A charged aspartate sits among the greasy side chains of a helix on our target, a bacterial MaoC family dehydratase. A 78-residue minibinder lays its four-stranded sheet over that helix and meets a neighbouring target strand.

Target: MVEFDRSVLGKEFCLGTFPVTREHIREFAEAVGDLNPLYIDEEAAQQGPYQGIIAPPIFYDVFRAEEATLPDPKVQFGKVSFNAGQRCEFFRPIRPGDTITVKTKIVDVYEKTGRSGPLVFIVRETSYENQRGETVLVVRQSMVRREV

Starting binder: MIYEGYKILEAKVYEDEDGNKVTAMLFKFNGEFYVNLMIEDPDGELILMESAILPDDEEIKKMKAMIENEEVELYFEQ

Predicted complex (target, then binder):
């Protein structure tokens, strides 16, 4: 049985509120090299399926907080954490003029027997909501701890 | 203007062998290095959206080469 701080389970932490401008979206799209008219051309985007500029789906990643401010279950196992994948559910595009509120929580900590010994998984769920209280995106991330 | 502490260092959008659109980006946030990988099928449906931290200069150098060569893959623990 792995020891960890159970008081953080299900506890929601607000990581911040982030205003989004057309310039943020354009600069991101240009830096990434994704020049899809939906991200950069107001007239083309207005004529498209979304009737306006939207951010590329990967844009959500700019809404970050420092690692030290994230909820920490203080898992008492293993020396190194590794990414174990993530699952994203996308509900709505991000648009110029949106204000995105980001909240995160630790939703599970559990042990598994892996090929090379015991593993401890830490599962974090992060939600992204716009100024109307509508969910834009939910990301469920898994981190794994192993002894070596 | 990108948000404070977030800087894209290298990125590329390319088509893989199956016709999928791949977006790969190497970025820095508050002193740590990360990669994001997004893959969309030819119909625009999202196949994959993953992120990983890069622990040292050797992994960063490898990722830059993978992005430049349009051969980005991320590996996860099982």
């Amino acid at each position: 049985m792995v020891e960890f701080d159970r008081s953080v389970l299900g506890k929601e932490f607000c990581l911040g509120t982030f205003p989004v401008t057309r310039e943020h979206i354009r600069e991101f799209a240009e830096a990434v090299g994704d020049l899809n008219p939906l991200y950069i051309d107001e007239e083309a985007a207005q004529q498209g399926p979304y009737q306006g500029i939207i951010a590329p789906p990967i844009f959500y990643d700019v809404f970050r907080a420092e690692e030290a401010t994230l909820p920490d279950p203080k898992v008492q196992f293993g020396k190194v954490s590794f990414n174990a994948g993530q699952r994203c559910e996308f509900f709505r595009p991000i648009r110029p003029g949106d204000t995105i509120t980001v909240k995160t929580k630790i939703v599970d900590v559990y042990e598994k027997t892996g090929r090379s010994g015991p593993l401890v998984f830490i599962v974090r769920e992060t939600s992204y909501e716009n100024q109307r209280g509508e969910t834009v995106l939910v990301v469920r991330q898994s981190m794994v701890r192993r002894e070596v | 203007m990108i948000y404070e502490g977030y800087k894209i260092l290298e990125a590329k959008v390319y088509e893989d062998e199956d016709g999928n659109k791949v977006t790969a980006m190497l970025f820095k946030f508050n002193g740590e290095f990360y990669v994001n990988l997004m893959i969309e099928d030819p119909d625009g449906e999202l196949i994959l959206m993953e992120s990983a931290i890069l622990p040292d200069d050797e992994e960063i150098k490898k990722m830059k080469a993978m992005i430049e060569n349009e051969e980005v893959e991320l590996y996860f623990e099982q």

That aspartate is the target's Asp61. Every structure and binding effect here is computed, and none is measured. Each step mutates the parent sequence, the best binder so far.

## Step 1: Position 11

Problem: Might the Ala11Arg variant be expected to bind more poorly?

Solution: Yes, far poorer binding is expected. This first-strand alanine rests against target Val32. Arginine yields no reliable model of the complex, perhaps because a long, charged side chain cannot fit there. Alanine stays.

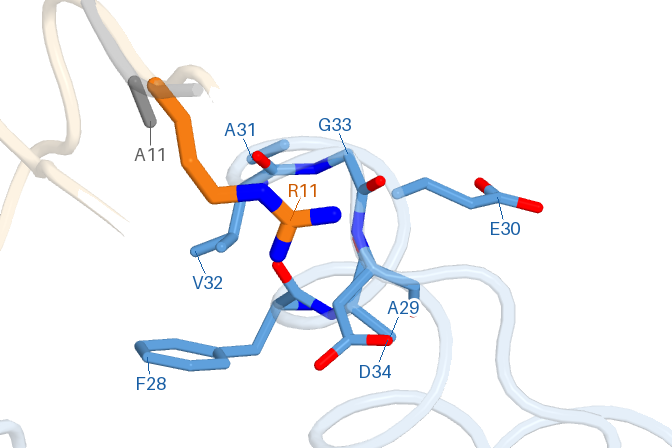
Ala11Arg overlaid on the parent's pose, with the old side chain gray, the new one orange and target residues, including Val32, blue. Only one of the repeated predictions is pictured each time, with dashes for its possible hydrogen bonds; the discussion ignores those that don't recur across predictions.

## Step 2: Positions 29, 36 and 50

Problem: Is Phe29Tyr/Asn36Pro/Glu50Gly harmful or helpful to the complex?

Solution: Very harmful, by prediction, and it is dropped. Tyrosine adds a hydrogen bond to target Arg64's backbone, but proline loses the bond to target Asp61, and glycine the bond to target Gln86. Both are poor strand formers and may unsettle the binder's sheet.

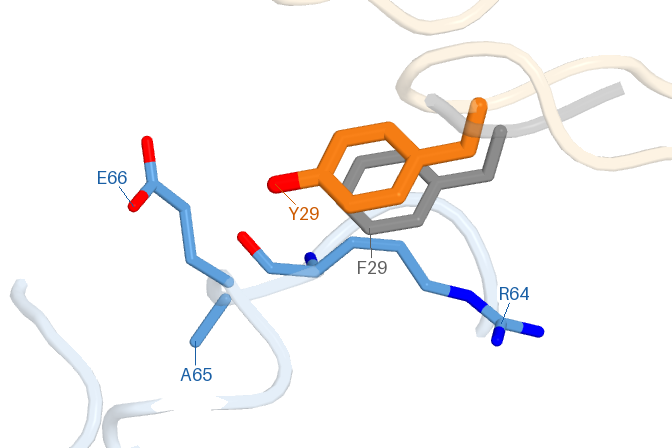
Phe29Tyr beside target Arg64, Ala65 and Glu66.

## Step 3: Position 49

Problem: Would ordering Met49Ser give us a better binder?

Solution: Yes, a better one is predicted. On the fourth strand, methionine lies against target Ile58, Tyr60 and Cys88. Serine keeps the cysteine contact and hydrogen-bonds to target Gln86 through its side chain rather than its backbone. Binder Asn36 gains a bond to target Tyr60, suggesting that less bulk lets the sheet settle. This becomes the parent sequence.

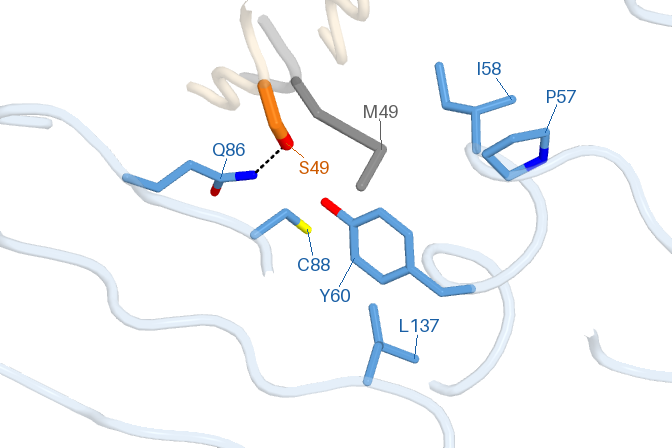
Met49Ser among target Ile58, Tyr60, Gln86 and Cys88.

## Step 4: Positions 46, 50 and 52

Problem: Do you think Leu46Tyr/Glu50Leu/Ala52Thr holds the target more firmly than the parent sequence does?

Solution: No, less firmly in the model. Loop position 46 gives up hydrophobic contact with target Cys88 and Phe90. On the fourth strand, position 50 loses its bond to target Gln86, and 52 leaves target Asn83. Any of these losses could matter.

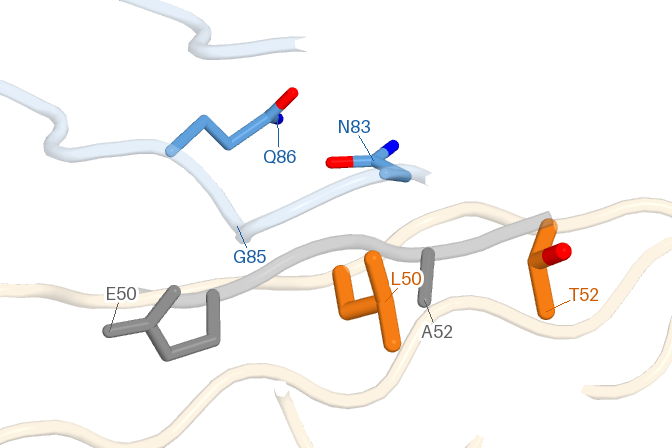
Glu50Leu/Ala52Thr near target Asn83, Gly85 and Gln86.

## Step 5: Positions 3, 36 and 40

Problem: What happens to binding when the binder carries Tyr3Pro/Asn36Ser/Glu40Gln?

Solution: It is predicted to deteriorate. The loop tyrosine nestles among target Phe18, His24, Val62 and Phe63, hydrogen-bonding to His24 and the Pro19 backbone. Proline retains only the valine contact. Serine still bonds to target Asp61 but not Tyr60, while position 40 remains peripheral. The lost ring and bonds are plausible causes.

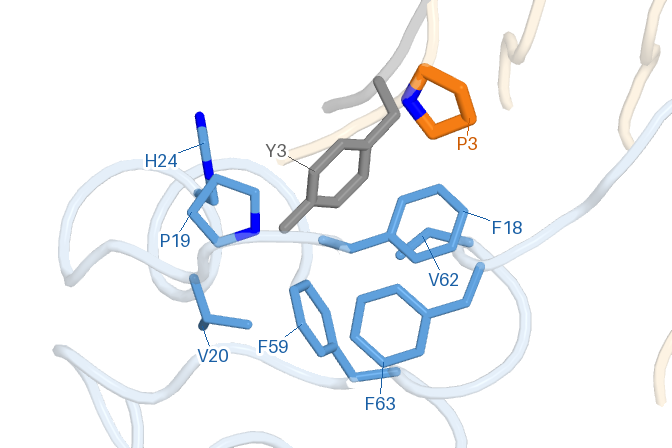
Tyr3Pro among target Phe18, His24, Val62 and Phe63.

## Step 6: Position 29

Problem: Might Phe29Tyr alone be expected to bind more poorly?

Solution: No, predicted binding is similar. Either ring on the second strand covers target Arg64 and Ala65. The hydroxyl's added bond to the arginine backbone may merely replace one to water. Phenylalanine stays, and suspicion in step 2 shifts toward the other mutations.

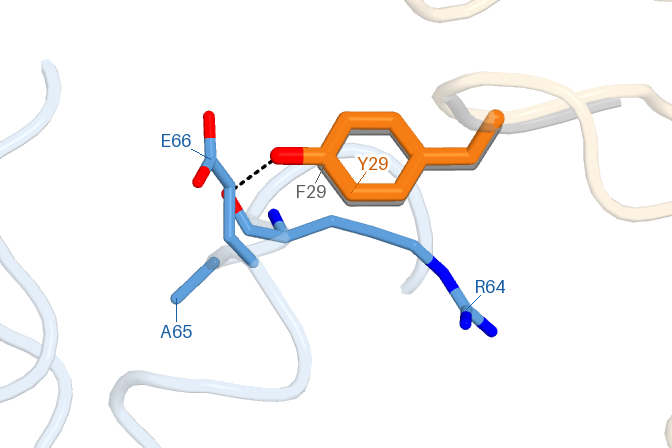
Phe29Tyr with target Arg64 and Ala65.

## Step 7: Position 49

Problem: Is Ser49Ile harmful or helpful?

Solution: Harmful, as computed. Isoleucine reaches target Pro57, Tyr60, Cys88 and Phe90, yet binder Met25 and Phe27 lose touch with target Asp61. The branched side chain may prop the sheet away from the helix, so that local gains cost contact elsewhere.

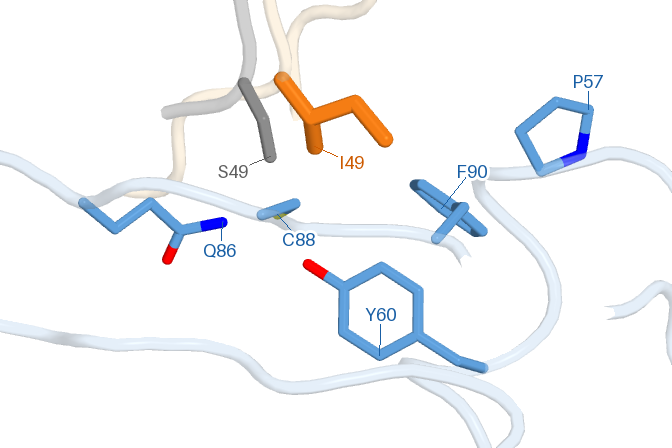
Ser49Ile among target Pro57, Tyr60, Cys88 and Phe90.

## Step 8: Position 51

Problem: Would ordering Ser51Asp get us a better binder?

Solution: No, a worse one is expected. This fourth-strand aspartate forms a salt bridge with target Arg64 but also approaches target Asp61, and its binder neighbours lose contacts along the target's strand. Repulsion between the acids may outweigh the bridge.

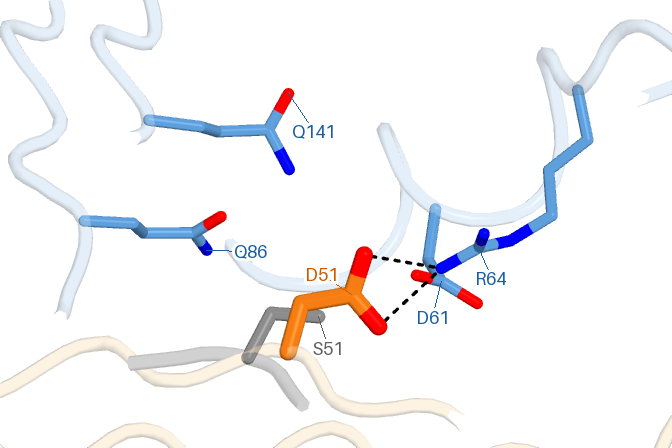
Ser51Asp near target Asp61, Arg64 and Gln86.

## Step 9: Positions 13, 38 and 49

Problem: I'm curious: does Val13Thr/Met38Ser/Ser49Met leave the target bound more firmly?

Solution: No, much less firmly, by prediction. Threonine adds bonds to target Val32's backbone, but serine at third-strand position 38 abandons target Pro57, Tyr60 and Phe90, keeping only Ile58. Lost hydrophobic cover and renewed bulk at binder position 49 could both contribute.

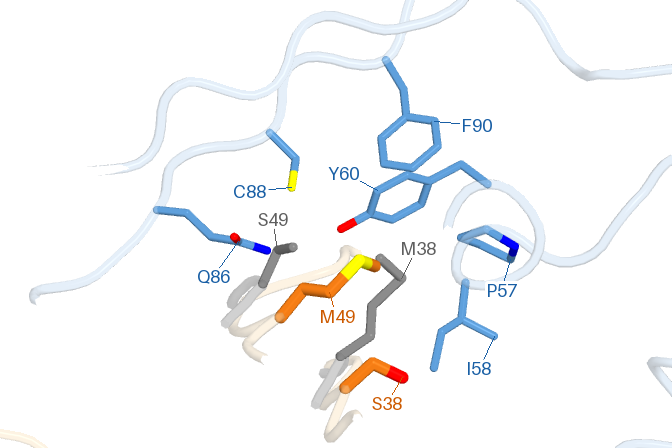
Met38Ser/Ser49Met with target Ile58, Tyr60, Cys88 and Phe90.

## Step 10: Positions 21, 29 and 77

Problem: What happens to binding with Lys21Leu/Phe29Trp/Glu77Asn?

Solution: Modelled binding deteriorates sharply. Uncharged leucine cannot keep lysine's salt bridge to target Asp34, and asparagine lets go of target Leu119 and Val144. Tryptophan extends to target Glu66, but its own effect cannot be separated from those losses.

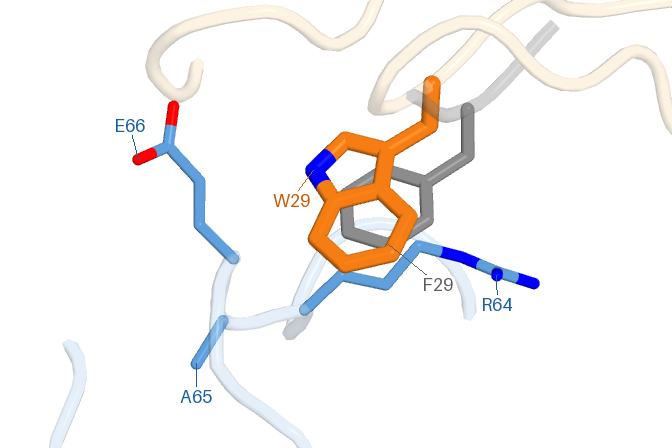
Phe29Trp beside target Arg64, Ala65 and Glu66.

## Step 11: Positions 3, 52 and 53

Problem: Might Tyr3Lys/Ala52Pro/Ile53Leu bind more poorly?

Solution: Yes, much poorer binding is expected. Lysine touches target Phe18 and Arg64 but forfeits tyrosine's bonds to target Pro19 and His24. Both fourth-strand positions detach from target Asn83, possibly because proline distorts the backbone that pairs with it.

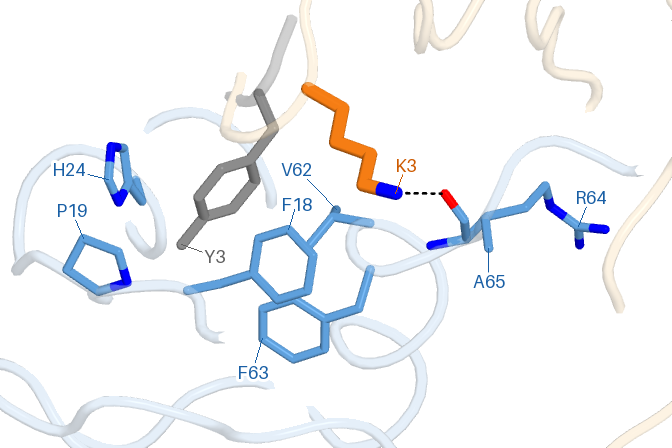
Tyr3Lys near target Phe18, His24 and Arg64.

## Step 12: Positions 25, 27 and 32

Problem: Does Met25Ile/Phe27Ser/Glu32Lys harm or help the complex?

Solution: It is predicted to help. On the second strand, isoleucine keeps target Phe28 and Ile58 while exchanging Asp61 for the more compatible Val32. Serine offers target Asp61 a hydrogen bond where a nonpolar ring pressed against it. Lysine reaches target Glu67, where a positive charge should suit better than a negative one. No mutation can claim sole credit, and all three enter the parent sequence.

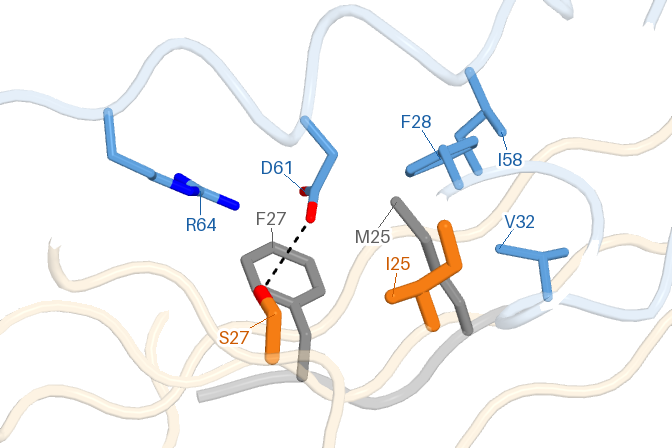
Met25Ile/Phe27Ser with target Phe28, Val32, Ile58 and Asp61.

## Step 13: Position 23

Problem: Would ordering Thr23Ile give us a better binder than we have now?

Solution: No, an equivalent one is predicted. Both branched side chains lean on target Ile58 from the second strand, so threonine's hydroxyl seems dispensable. The parent sequence stands.

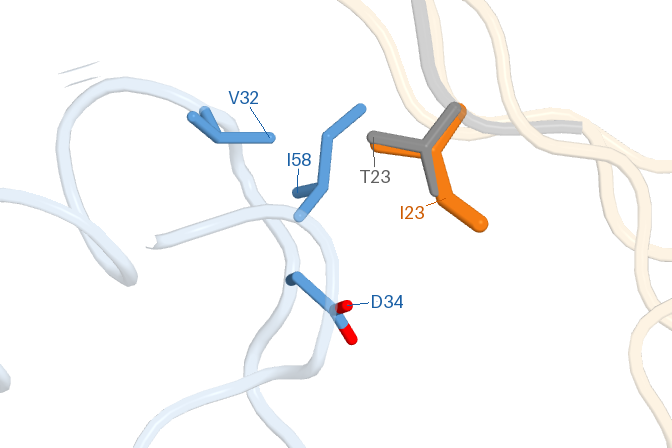
Thr23Ile near target Val32, Asp34 and Ile58.

## Step 14: Position 2

Problem: In your view, does Ile2Met hold the target more firmly?

Solution: No, about as firmly in the model, and isoleucine stays. Methionine touches target His24 but loses the backbone bond to it, along with contacts to target Glu27, Phe28 and Val62. The contacts do not explain why this costs so little.

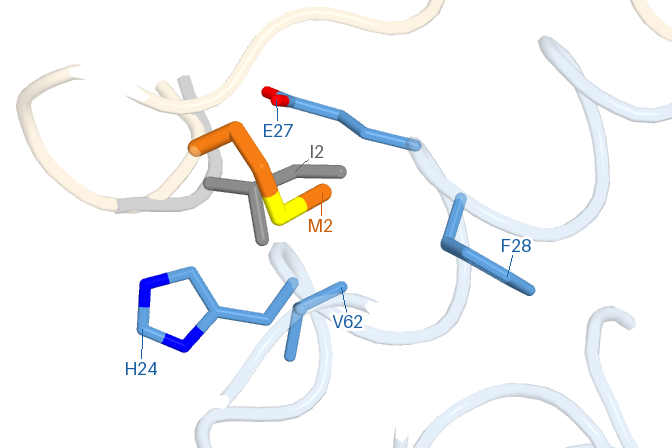
Ile2Met beside target His24, Glu27, Phe28 and Val62.

## Step 15: Position 49

Problem: What happens when the binder carries Ser49Ala?

Solution: Binding is expected to stay level. Alanine still meets target Cys88 and uses its backbone to bond with target Gln86. Given the results for methionine and isoleucine, smallness appears to matter more than the hydroxyl. Serine is retained.

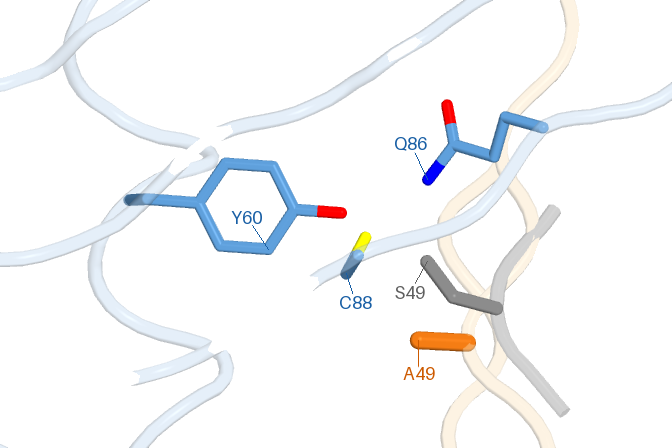
Ser49Ala with target Tyr60, Gln86 and Cys88.

## Step 16: Positions 27, 36 and 38

Problem: Should we expect Ser27Phe/Asn36His/Met38Leu to bind more poorly?

Solution: Yes, poorer binding is predicted. Histidine preserves the bonds to target Tyr60 and Asp61, but phenylalanine removes serine's bond to that aspartate, and leucine falls short of target Phe90. The binder's first two residues also lose backbone bonds, so the cause remains unassigned.

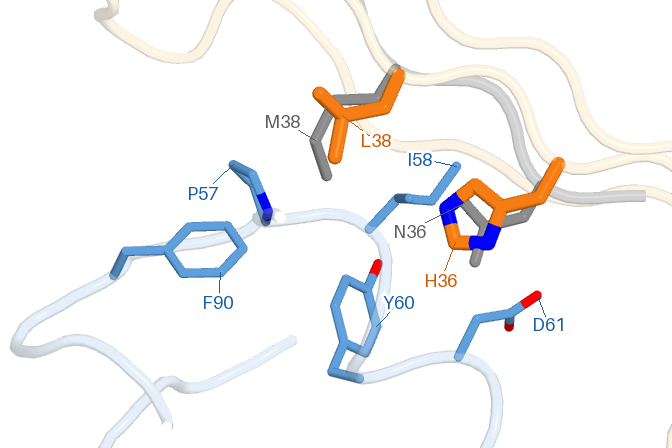
Asn36His/Met38Leu near target Tyr60, Asp61 and Phe90.

## Step 17: Position 38

Problem: Is Met38Phe harmful or helpful?

Solution: Harmful, by prediction. The ring trades target Pro57 and Phe90 for Tyr60 and Asp61, while binder Tyr6 loses its bond to that aspartate. Flexible methionine probably follows this surface better than a rigid ring does.

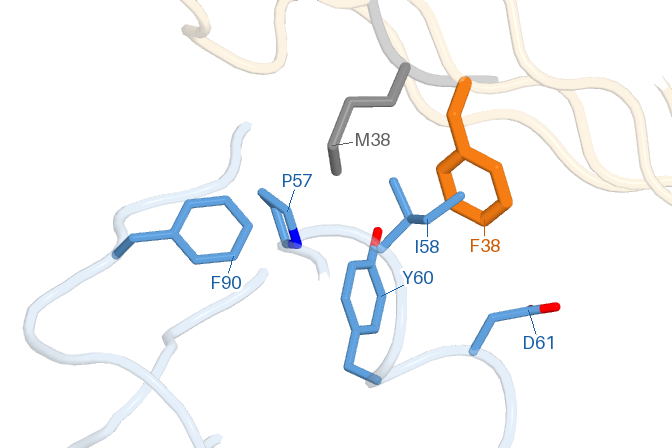
Met38Phe among target Pro57, Tyr60, Asp61 and Phe90.

## Step 18: Positions 11, 38 and 49

Problem: Would ordering Ala11Ser/Met38Leu/Ser49Met improve on our binder?

Solution: No, a worse binder is expected. Serine bonds to the backbone of target Ala31 and Val32, but leucine again misses target Phe90, and methionine only grazes target Gln86. This fits a preference for a small residue at binder position 49 without isolating it.

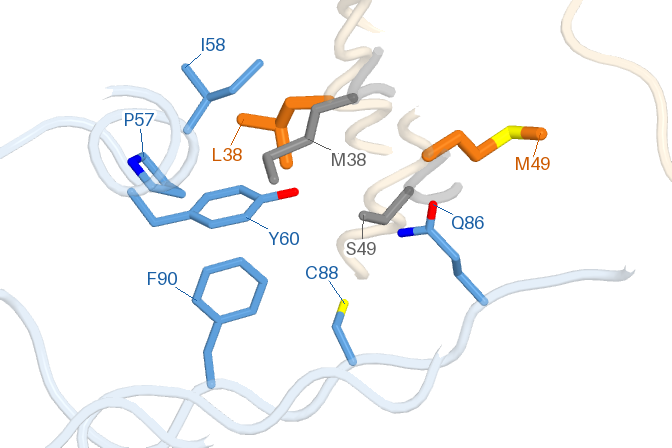
Met38Leu/Ser49Met with target Pro57, Gln86 and Phe90.

## Step 19: Position 23

Problem: I'd welcome your insight: does Thr23Tyr grip the target more firmly than the parent sequence does?

Solution: No, about as firmly, as computed. Tyrosine keeps target Ile58 and adds Pro57, while contacts elsewhere with target Cys88 and Phe90 lapse. Gains and losses may cancel, and threonine stays.

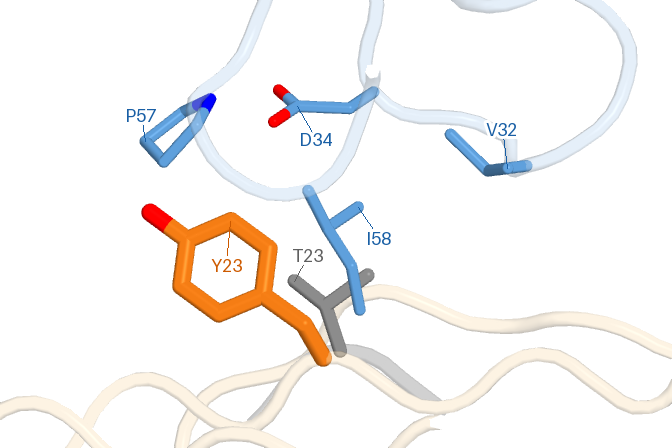
Thr23Tyr near target Val32, Pro57 and Ile58.

## What this target wants

The best design carries Met25Ile/Phe27Ser/Glu32Lys/Met49Ser, from steps 3 and 12, and is predicted to bind far better than the start.

Final binder: MIYEGYKILEAKVYEDEDGNKVTAILSKFNGKFYVNLMIEDPDGELILSESAILPDDEEIKKMKAMIENEEVELYFEQ

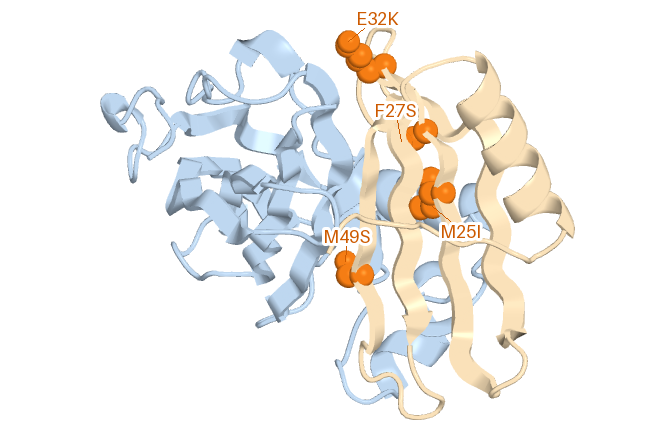
The final complex, with the target pale blue, the binder pale orange and side chains that differ from the start as orange spheres.

The predictions favor polar partners around target Asp61, supplied by binder Tyr6, Ser27 and Asn36. Beside them they favor fitted hydrophobic contact: binder Ile25 against target Phe28, Val32 and Ile58, and the binder's flexible Met38 reaching target Pro57 and Phe90. Binder position 49 does best small, as serine or alanine, and alanine suits position 11 far better than arginine.

Around the rim, the favored design keeps its aromatic Tyr3 by target His24, its Leu46 on target Cys88, and its Lys21 and Lys32 near target Asp34 and Glu67 respectively. Evidence for these, as for binder positions 25, 27 and 36, comes only from combined mutations, and Tyr6 is untested. Binder positions 2, 23 and 29 tolerate the single substitutions tried.

The predictions argue against bulk at binder position 49, phenylalanine at 38, aspartate at 51 and, less certainly, proline or glycine in the contacting strands. They favor a sheet that stays seated across the whole site over extra contacts at any one position.